Interviewer: The target is a bacterial multidrug transporter: MVEPSKRDWKLYREKIGEWQEHYMKKLVKEYADYLCSDLPASTKFWEIEKRIKRDRKTPGVCIELRKSDMFWDIAGLIHDKVISMDDLEEFSDDLKEAVVLILRR

The starting antibody Fv, numbered sequentially along each chain, is: VH: QVQLQETGGGLVQPGGSMKISCVTSGFTLSDYWMSWVRQSPGKGLEWVAEILPEMNGGTTYYAPSVKGRFTVSRDDSQNMVYLQMNNLRAEDTGIYYCAQRSVTPRDGEYWGQGTTVTVSS VL: DIVLTQTPLTLPVSPGQRATISCRASQSVSEYGLSFLNWYQQKPGQPPKLLVHAASKLASGVPARFSGSGSGTDFTLTIHPVEPEDFATYYCQQSLEEPLTFGGGTKLEIK

In silico complex, binder last:
């Protein structure tokens, strides 16, 4: 069976919201800094709309939780710098092993 | 019972082409990362190609020695994995194994019996 | 590429004795508190079979007489006591970096 352990899956469901909230705080700060820059208002308006449209499609903002996707989704979160391997410390060694294998592809 | 069986090996001339197949049963192929590994007396074991599950984009990976010449593919509905080998060279000679690769080795890792590919004049 | 060097190339032992096989990596295969080093067994006419993953963790169904150890660049597979069915070729394999690479093999032979 190519699925995570029950413990890792439960832990992931408990942590994903916290990870996404932390990441979105970073995005909101970046948006705020951009909006405060010395550019035309219309330029800022359409750029922010573009950035939000792009960012809401990323797993750091929006993700459907499925057991079969867990290893790949975690690797994607690391690739997108939403989290790092350090955030996986409480997870099993098997999960860490799997995530590193995926990341090195 | 997990089973993997490679077919399609044989003799081929340098520069020729060959397609080998892996017939799978006893597991849901669409859930698994599948690999081709070859073995030769001179070079030992070598990972050749890998293909991810379709739900993860179906991405393919190749060893540098075969990149551009070999194409791995899968047909999950038919429980088949394929390796198309083009522009074959003498150094491609060996036994080709299909392997079900698990990111969680606790669940087991299964290999076929292999099919022999001989590239010779 | 990470090169894995196995020693010895051939290891004659008698059943009941201890066999020790070494694998040395050209660079560390340990990261994040884990060692990405596997051991495979291959008998003539058969495909390789996974014995050990993460340097020291036995794969399902592998007898306790097999054990793996090591970290960084130096790894060891130990078989104690050697049983008649253990005479085979053993390969280490690293799973940290592409391309995934294998050692050259160690043939365990009856003395």
């Amino acid at each position: 069976m190519v699925e995570p352990s029950k413990r890792d899956w439960k832990l992931y469901r408990e942590k994903i919201g916290e990870w996404q909230e932390h990441y979105m705080k970073k995005l909101v700060k970046e948006y705020a800094d951009y909006l405060c820059s010395d550019l035309p208002a219309s330029t800022k308006f359409w750029e922010i709309e573009k950035r939000i449209k792009r960012d809401r499609k990323t797993p750091g903002v929006c993700i459907e939780l499925r057991k079969s996707d867990m290893f790949w989704d975690i690797a994607g979160l690391i690739h997108d710098k939403v989290i790092s391997m350090d955030d996986l410390e409480e997870f099993s060694d098997d999960l860490k092993e799997a995530v590193v294998l995926i990341l090195r592809r | 019972q997990v089973q993997l069986q490679e077919t399609g090996g044989g003799l081929v001339q340098p520069g020729g082409s060959m397609k080998i197949s892996c017939v799978t049963s006893g597991f849901t192929l669409s859930d698994y990362w599948m690999s081709w590994v070859r073995q030769s007396p001179g070079k030992g074991l070598e990972w050749v190609a890998e293909i991810l599950p379709e739900m993860n984009g179906g991405t393919t990976y190749y060893a540098p020695s075969v990149k551009g010449r070999f194409t791995v593919s899968r047909d999950d509905s038919q429980n088949m994995v394929y390796l198309q080998m083009n522009n074959l060279r003498a150094e491609d000679t060996g036994i080709y194994y299909c392997a079900q690769r698990s990111v969680t080795p606790r669940d087991g890792e299964y290999w076929g019996q292999g099919t022999t590919v001989t590239v010779s004049s | 590429d990470i090169v894995l060097t196995q020693t010895p190339l051939t290891l004659p032992v008698s059943p009941g004795q201890r066999a020790t096989i070494s694998c040395r990596a050209s660079q560390s295969v340990s990261e994040y508190g884990l060692s990405f080093l596997n051991w495979y067994q291959q008998k003539p006419g058969q495909p390789p079979k996974l014995l050990v993953h993460a340097a020291s963790k036995l794969a399902s169904g592998v007898p306790a007489r097999f054990s793996g150890s090591g970290s960084g660049t130096d790894f060891t597979l130990t078989i104690h006591p050697v049983e008649p069915e253990d005479f085979a070729t053993y390969y280490c394999q690293q799973s940290l970096e592409e391309p995934l690479t294998f050692g050259g093999g160690t043939k365990l032979e009856i003395k």

Designer: All structures and outcomes here are computed predictions, with nothing measured in a lab.

Interviewer: Heavy-chain Met55 and Pro105 graze target Asp69 and Glu97, respectively. Would M55R/P105L change binding?

Designer: Yes, it is predicted to strengthen, and this mutant becomes the parent for further edits. Both positions still only brush the target, while heavy-chain Val103 gains packing against target Val2. These contacts don't clearly explain the gain.

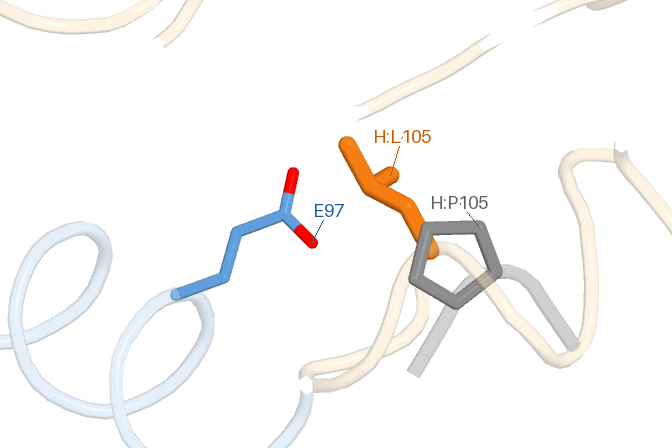
Heavy-chain P105L beside target Glu97, with the old side chain gray, the new one orange and the target blue. Here and below, any dashes link polar atoms that lie close in one sampled model; the description keeps to bonds found in a majority of the models.

Interviewer: Light-chain Ala59 has no lasting contact, and Glu98 forms a salt bridge with target Arg105. Is binding preserved in A59L/E98Y?

Designer: Preserved and improved, by prediction, so both edits stay. Light-chain Tyr98 hydrogen-bonds to target Arg105 and lies against it. That may matter more than light-chain Leu59, which makes no stable contact, but neither edit is tested alone.

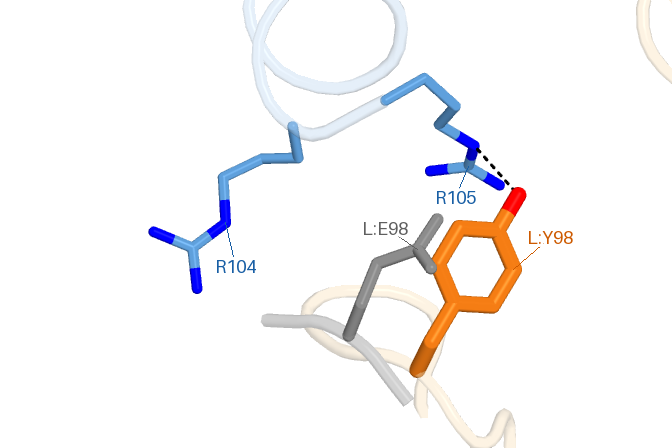
Light-chain E98Y with target Arg104 and Arg105.

Interviewer: Heavy-chain Arg106 pairs with target Asp94 and hydrogen-bonds to Glu3's backbone, heavy-chain Asp107 grazes target Met1 and Val2, and light-chain Leu96 contacts target Arg104. What's the effect of heavy-chain R106V/D107M with light-chain L96Y?

Designer: Negative, as modelled. Light-chain Tyr96 keeps the old contacts, but heavy-chain Val106 hardly reaches target Asp94, and heavy-chain Met107 has no partner. The lost salt bridge and hydrogen bond are plausible causes.

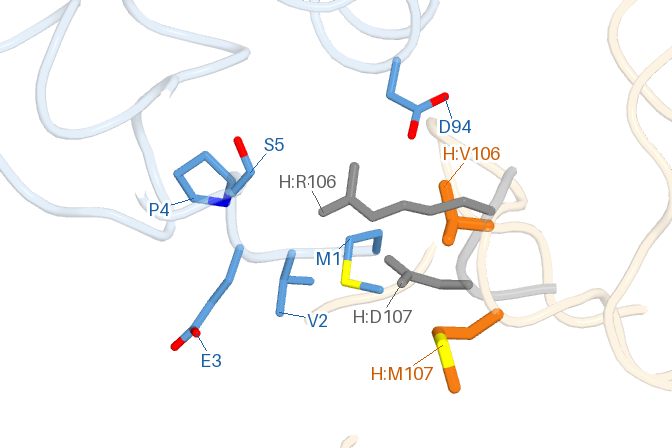
Heavy-chain R106V/D107M with target Met1 through Ser5 and Asp94.

Interviewer: Light-chain Ser95 skims target Leu101 and Arg105. Would S95N bind any differently from the parent?

Designer: Yes, more strongly in the prediction, and it is kept. Asparagine skims the same residues, but heavy-chain Arg101 no longer sits close to target Arg105, which may ease repulsion between their positive charges.

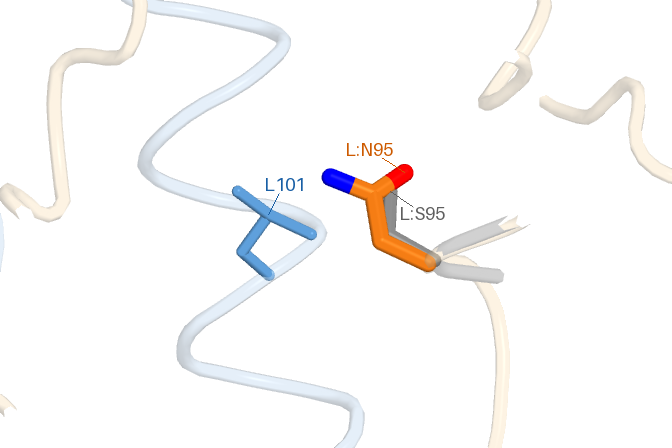
Light-chain S95N with target Leu101.

Interviewer: Heavy-chain Glu50 pairs with target Arg105, heavy-chain Ser102 grazes target Val2, and light-chain Tyr32 rests on target Met85 and Val100. Does binding survive heavy-chain E50Y/S102D with light-chain Y32F?

Designer: No, predicted binding is greatly reduced. The binder shifts, both edited heavy-chain residues lose contact, and light-chain Phe32 lands on target Glu97 and Leu101. Removing the acidic partner of target Arg105 probably contributes.

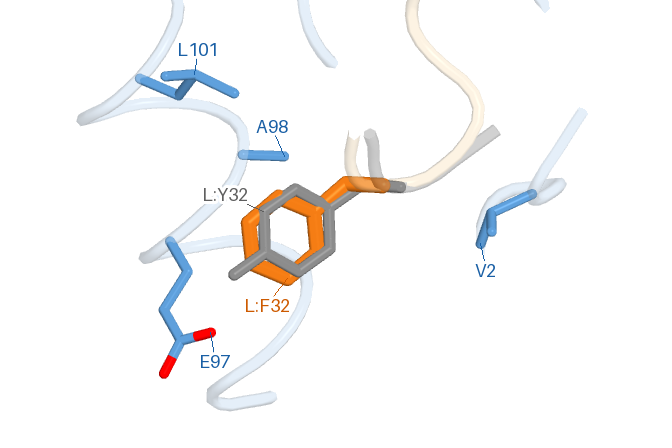
Light-chain Y32F near target Glu97 and Leu101, with the parent overlaid on the new pose.

Interviewer: Heavy-chain Leu105 brushes target Glu97 and Leu101, while light-chain Phe36 covers both and target Val100. What's the effect of heavy-chain L105I with light-chain F36R?

Designer: Strongly negative, by prediction. Heavy-chain Ile105 grazes target Glu97. Light-chain Arg36 forms a salt bridge with that glutamate but leaves target Val100 and Leu101, suggesting that a charge pair cannot replace the ring's hydrophobic packing.

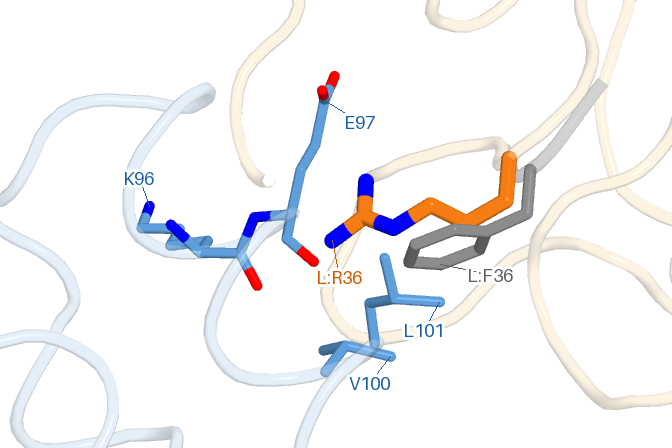
Light-chain F36R with target Lys96, Glu97, Val100 and Leu101.

Interviewer: Heavy-chain Arg55 now bonds to target Asp69 and Ser68's backbone, heavy-chain Leu105 makes its glancing contacts, and light-chain Tyr98 holds target Arg105. Would heavy-chain R55M/L105P with light-chain Y98L alter binding?

Designer: Yes, it is predicted to be stronger, making this the parent, with the original heavy chain restored. The arginine's and tyrosine's polar bonds go, but light-chain Leu98 still lies against target Arg105. Heavy-chain Pro105 now presses on target Glu97 and Leu101, and light-chain Asn95 also meets that leucine. Closer packing may outweigh the lost bonds.

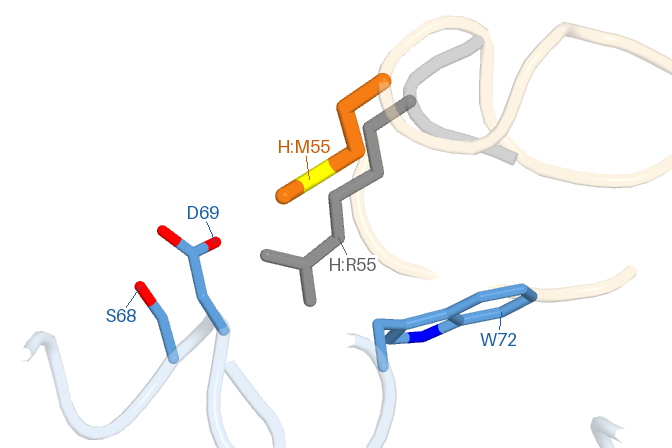
Heavy-chain R55M with target Ser68, Asp69 and Trp72.

Interviewer: Light-chain Tyr32 sits on target Met85 and Val100, and light-chain Asn95 on target Leu101. Is binding preserved in Y32R/N95H?

Designer: No, computed binding is reduced. The binder docks differently, with light-chain Arg32 pairing with target Glu97 and light-chain His95 just reaching target Arg105. Arginine may suit the tyrosine's hydrophobic patch poorly.

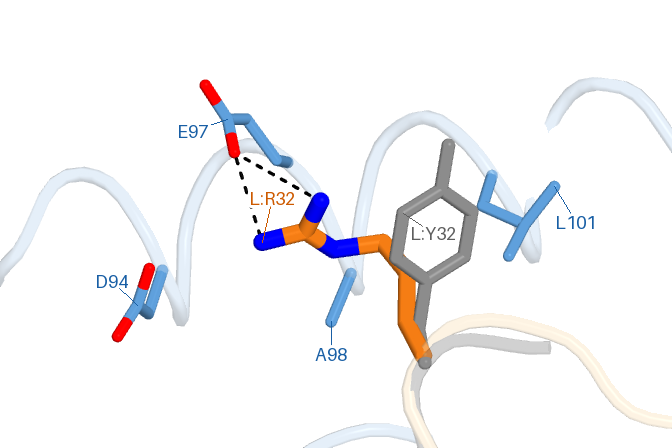
Light-chain Y32R near target Glu97 and Leu101, with the parent overlaid on the new pose.

Interviewer: Heavy-chain Trp33 spans target Trp72, Leu101, Ile102 and Arg105, heavy-chain Val103 meets target Ala98 and Ile102, and light-chain Tyr32 covers its patch. What's the effect of heavy-chain W33F/V103Y with light-chain Y32L?

Designer: Strongly negative, as modelled. In a different pose, heavy-chain Phe33 scarcely makes contact, heavy-chain Tyr103 meets target His79 and Leu103, and light-chain Leu32 moves to target Glu97 and Leu101. Resizing three packed side chains probably spoils the fit.

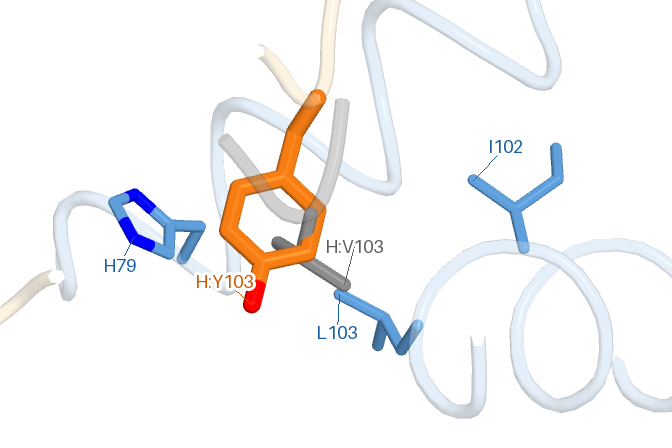
Heavy-chain V103Y near target His79, Ile102 and Leu103, with the parent overlaid on the new pose.

Interviewer: Heavy-chain Pro105 lies against target Glu97 and Leu101, light-chain Tyr32 against target Met85 and Val100, and light-chain Leu96 against target Arg104. Would heavy-chain P105L with light-chain Y32E/L96T bind differently?

Designer: Yes, far more weakly in the prediction. The binder shifts and all three positions disengage. A charge at the hydrophobic patch is one possible cause.

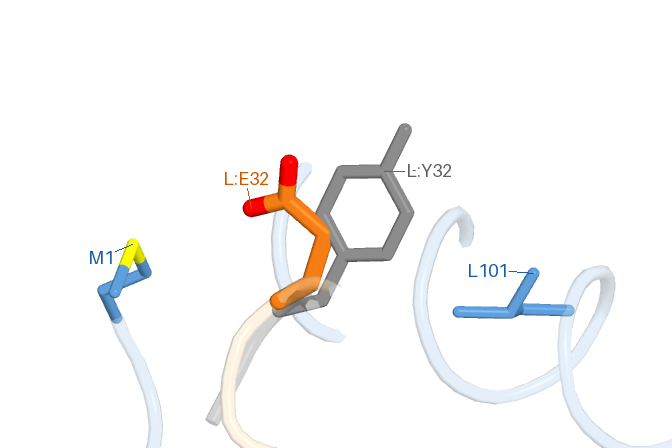
Light-chain Y32E with target Met1 and Leu101, the parent overlaid on the new pose.

Interviewer: Heavy-chain Ser102 skims target Val2, and heavy-chain Val103 fits against target Ala98 and Ile102. Is binding preserved in S102M/V103L?

Designer: No, it is predicted to fall. Heavy-chain Met102 finds no partner, while Leu103 keeps the valine's contacts and adds target Val2. Heavy-chain Pro105 loses its packing, so the extra bulk may displace the loop.

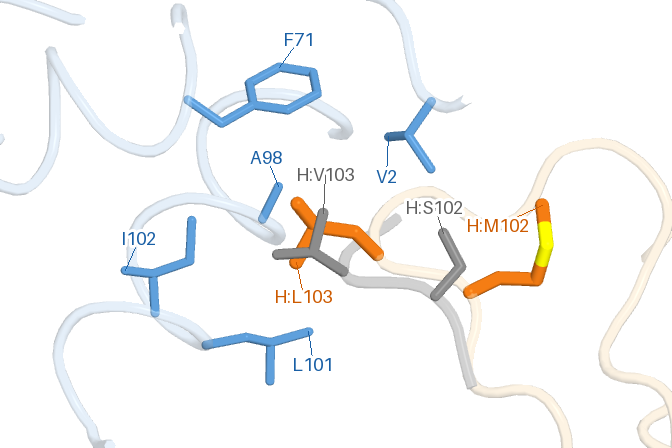
Heavy-chain S102M/V103L with target Val2, Ala98 and Ile102.

Interviewer: Heavy-chain Asn56 contacts target Trp72, light-chain Glu31 forms a salt bridge with target Arg104, and light-chain Asn95 meets target Leu101. What's the effect of heavy-chain N56L with light-chain E31K/N95D?

Designer: Negative, by prediction. The pose changes, putting heavy-chain Leu56 on target Arg104 and light-chain Lys31 on target Leu101. Light-chain Asp95 pairs with target Arg105, apparently too little to offset the lost contacts.

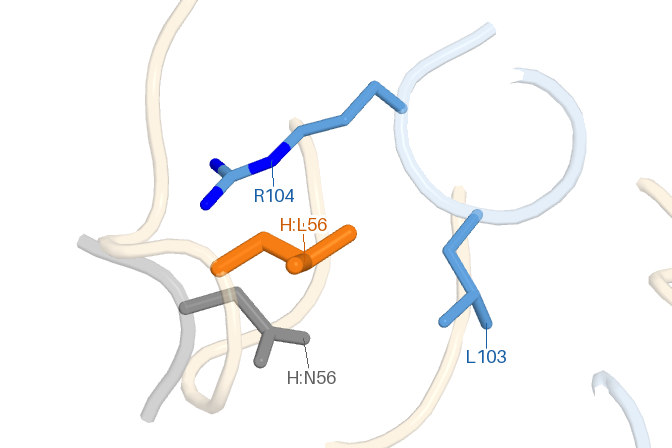
Heavy-chain N56L near target Leu103 and Arg104, with the parent overlaid on the new pose.

Interviewer: With heavy-chain Ser102 brushing target Val2 and light-chain Asn95 on target Leu101, would heavy-chain S102F with light-chain N95D change binding?

Designer: Yes, modelled binding is much weaker. Heavy-chain Phe102 reaches target Ala98, Leu101 and Ile102, seemingly crowding out heavy-chain Val103. Light-chain Asp95 sits near target Glu97, where like charges probably repel.

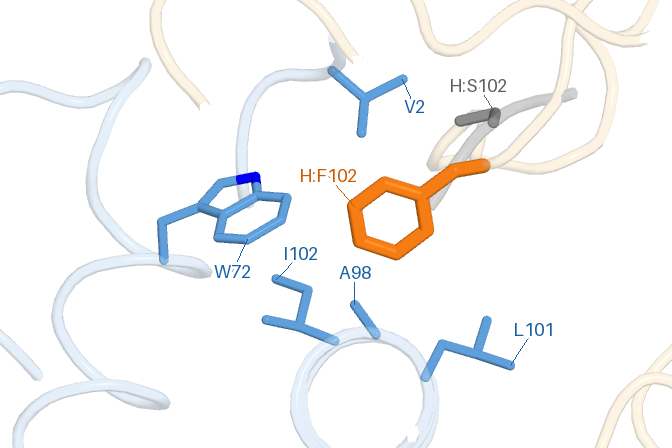
Heavy-chain S102F with target Ala98, Leu101 and Ile102.

Interviewer: Light-chain Glu31 pairs with target Arg104. Is binding preserved with E31W alone?

Designer: No, predicted binding drops sharply. The tryptophan settles on target Glu97 and Leu101 in another pose, suggesting that the salt bridge helps orient the binder.

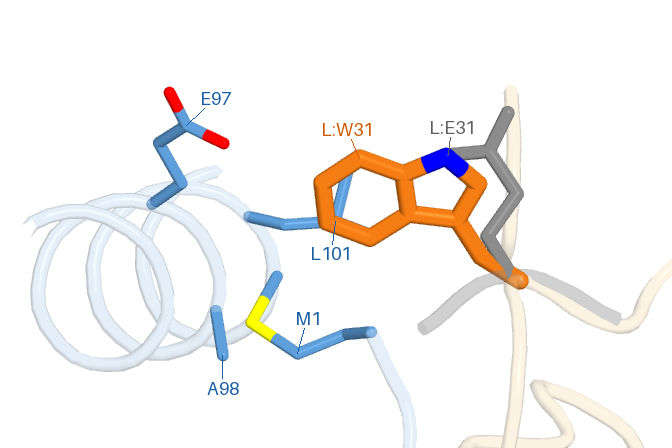
Light-chain E31W near target Glu97 and Leu101, with the parent overlaid on the new pose.

Interviewer: Heavy-chain Trp33 spans target Trp72, Leu101, Ile102 and Arg105, heavy-chain Pro105 meets target Glu97 and Leu101, and heavy-chain Asp107 grazes target Val2. What's the effect of W33I/P105D/D107S?

Designer: Strongly negative, as computed. Heavy-chain Ile33 only skims target Trp72, heavy-chain Asp105 only skims target Met1, and heavy-chain Ser107 disengages. Lost hydrophobic packing is the likely cost.

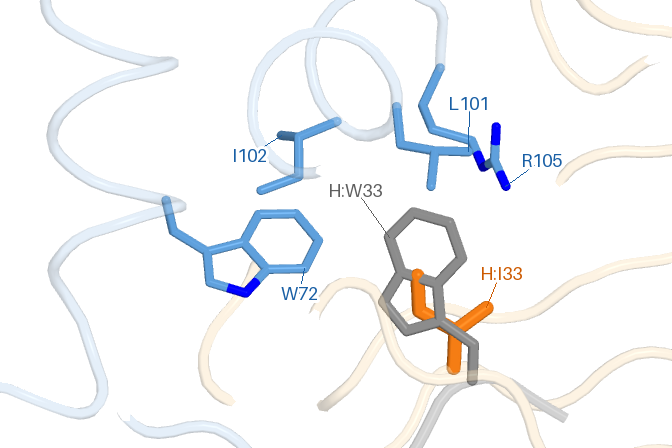
Heavy-chain W33I with target Trp72, Leu101, Ile102 and Arg105.

Interviewer: Would light-chain E31R, replacing the acidic partner of target Arg104, bind differently from the parent?

Designer: Yes, far more weakly, by prediction. The binder reorients, with light-chain Arg31 on target Leu101. As with lysine and tryptophan here, the missing negative charge seems to be what matters.

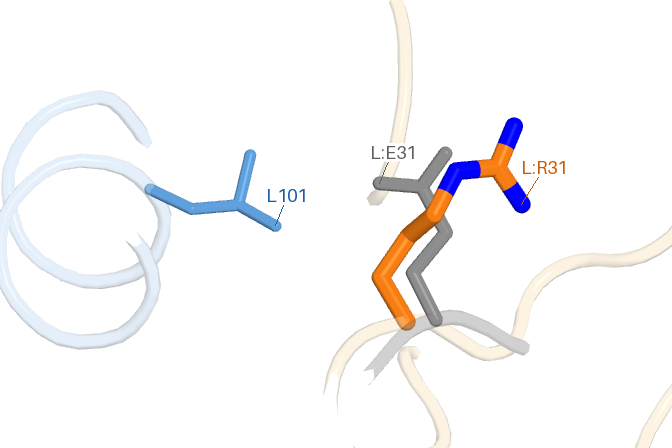
Light-chain E31R near target Leu101, with the parent overlaid on the new pose.

Interviewer: Heavy-chain Trp33 and Pro105 share target Leu101, along with their other packing partners. Is binding preserved in W33F/P105G?

Designer: No, it is predicted to weaken. Heavy-chain Phe33 keeps only target Trp72, and heavy-chain Gly105 hardly reaches target Glu97. The smaller residues probably leave the helix less covered, though their separate effects are unknown.

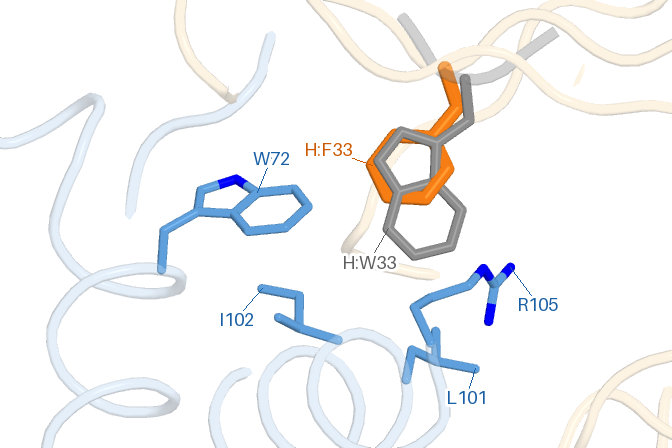
Heavy-chain W33F with target Trp72, Leu101, Ile102 and Arg105.

Interviewer: Which design comes out best?

Designer: The current parent, with light-chain A59L/S95N/E98L and the starting heavy chain. Its interface is confidently modelled, and its predicted binding is far better than the starting design's: VH: QVQLQETGGGLVQPGGSMKISCVTSGFTLSDYWMSWVRQSPGKGLEWVAEILPEMNGGTTYYAPSVKGRFTVSRDDSQNMVYLQMNNLRAEDTGIYYCAQRSVTPRDGEYWGQGTTVTVSS VL: DIVLTQTPLTLPVSPGQRATISCRASQSVSEYGLSFLNWYQQKPGQPPKLLVHAASKLLSGVPARFSGSGSGTDFTLTIHPVEPEDFATYYCQQNLELPLTFGGGTKLEIK

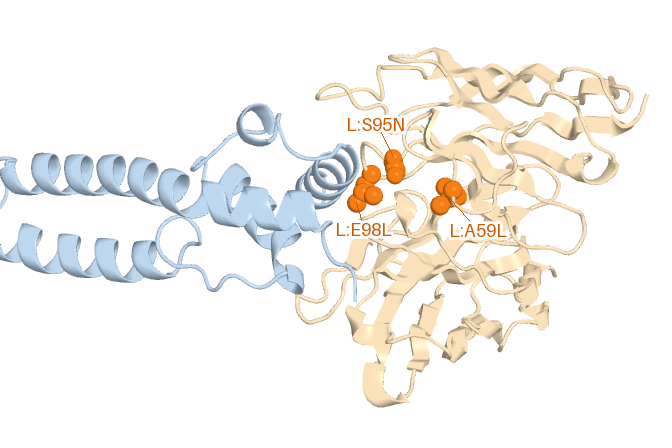
The final complex, with the target pale blue, the binder pale orange and the side chains of light-chain A59L/S95N/E98L as orange spheres.

Interviewer: What does this target want from a binder?

Designer: The predictions favor close packing along the target helix around Leu101, bordered by complementary charges. The clearest preference is for an acid, light-chain Glu31, facing target Arg104. Combined edits also support heavy-chain Glu50 facing target Arg105 and heavy-chain Arg106 facing target Asp94.

For packing, they favor aromatics at heavy-chain Trp33 and light-chain Tyr32 and Phe36, compact residues at heavy-chain Ser102, Val103 and Pro105, and neutral light-chain Asn95 and Leu98. Of these, only the asparagine is tested alone. They disfavor shrinking the aromatics or swapping them for charges, crowding that heavy-chain loop, and placing an acid near target Glu97. New salt bridges that come at the expense of existing packing tend to accompany weaker predicted binding.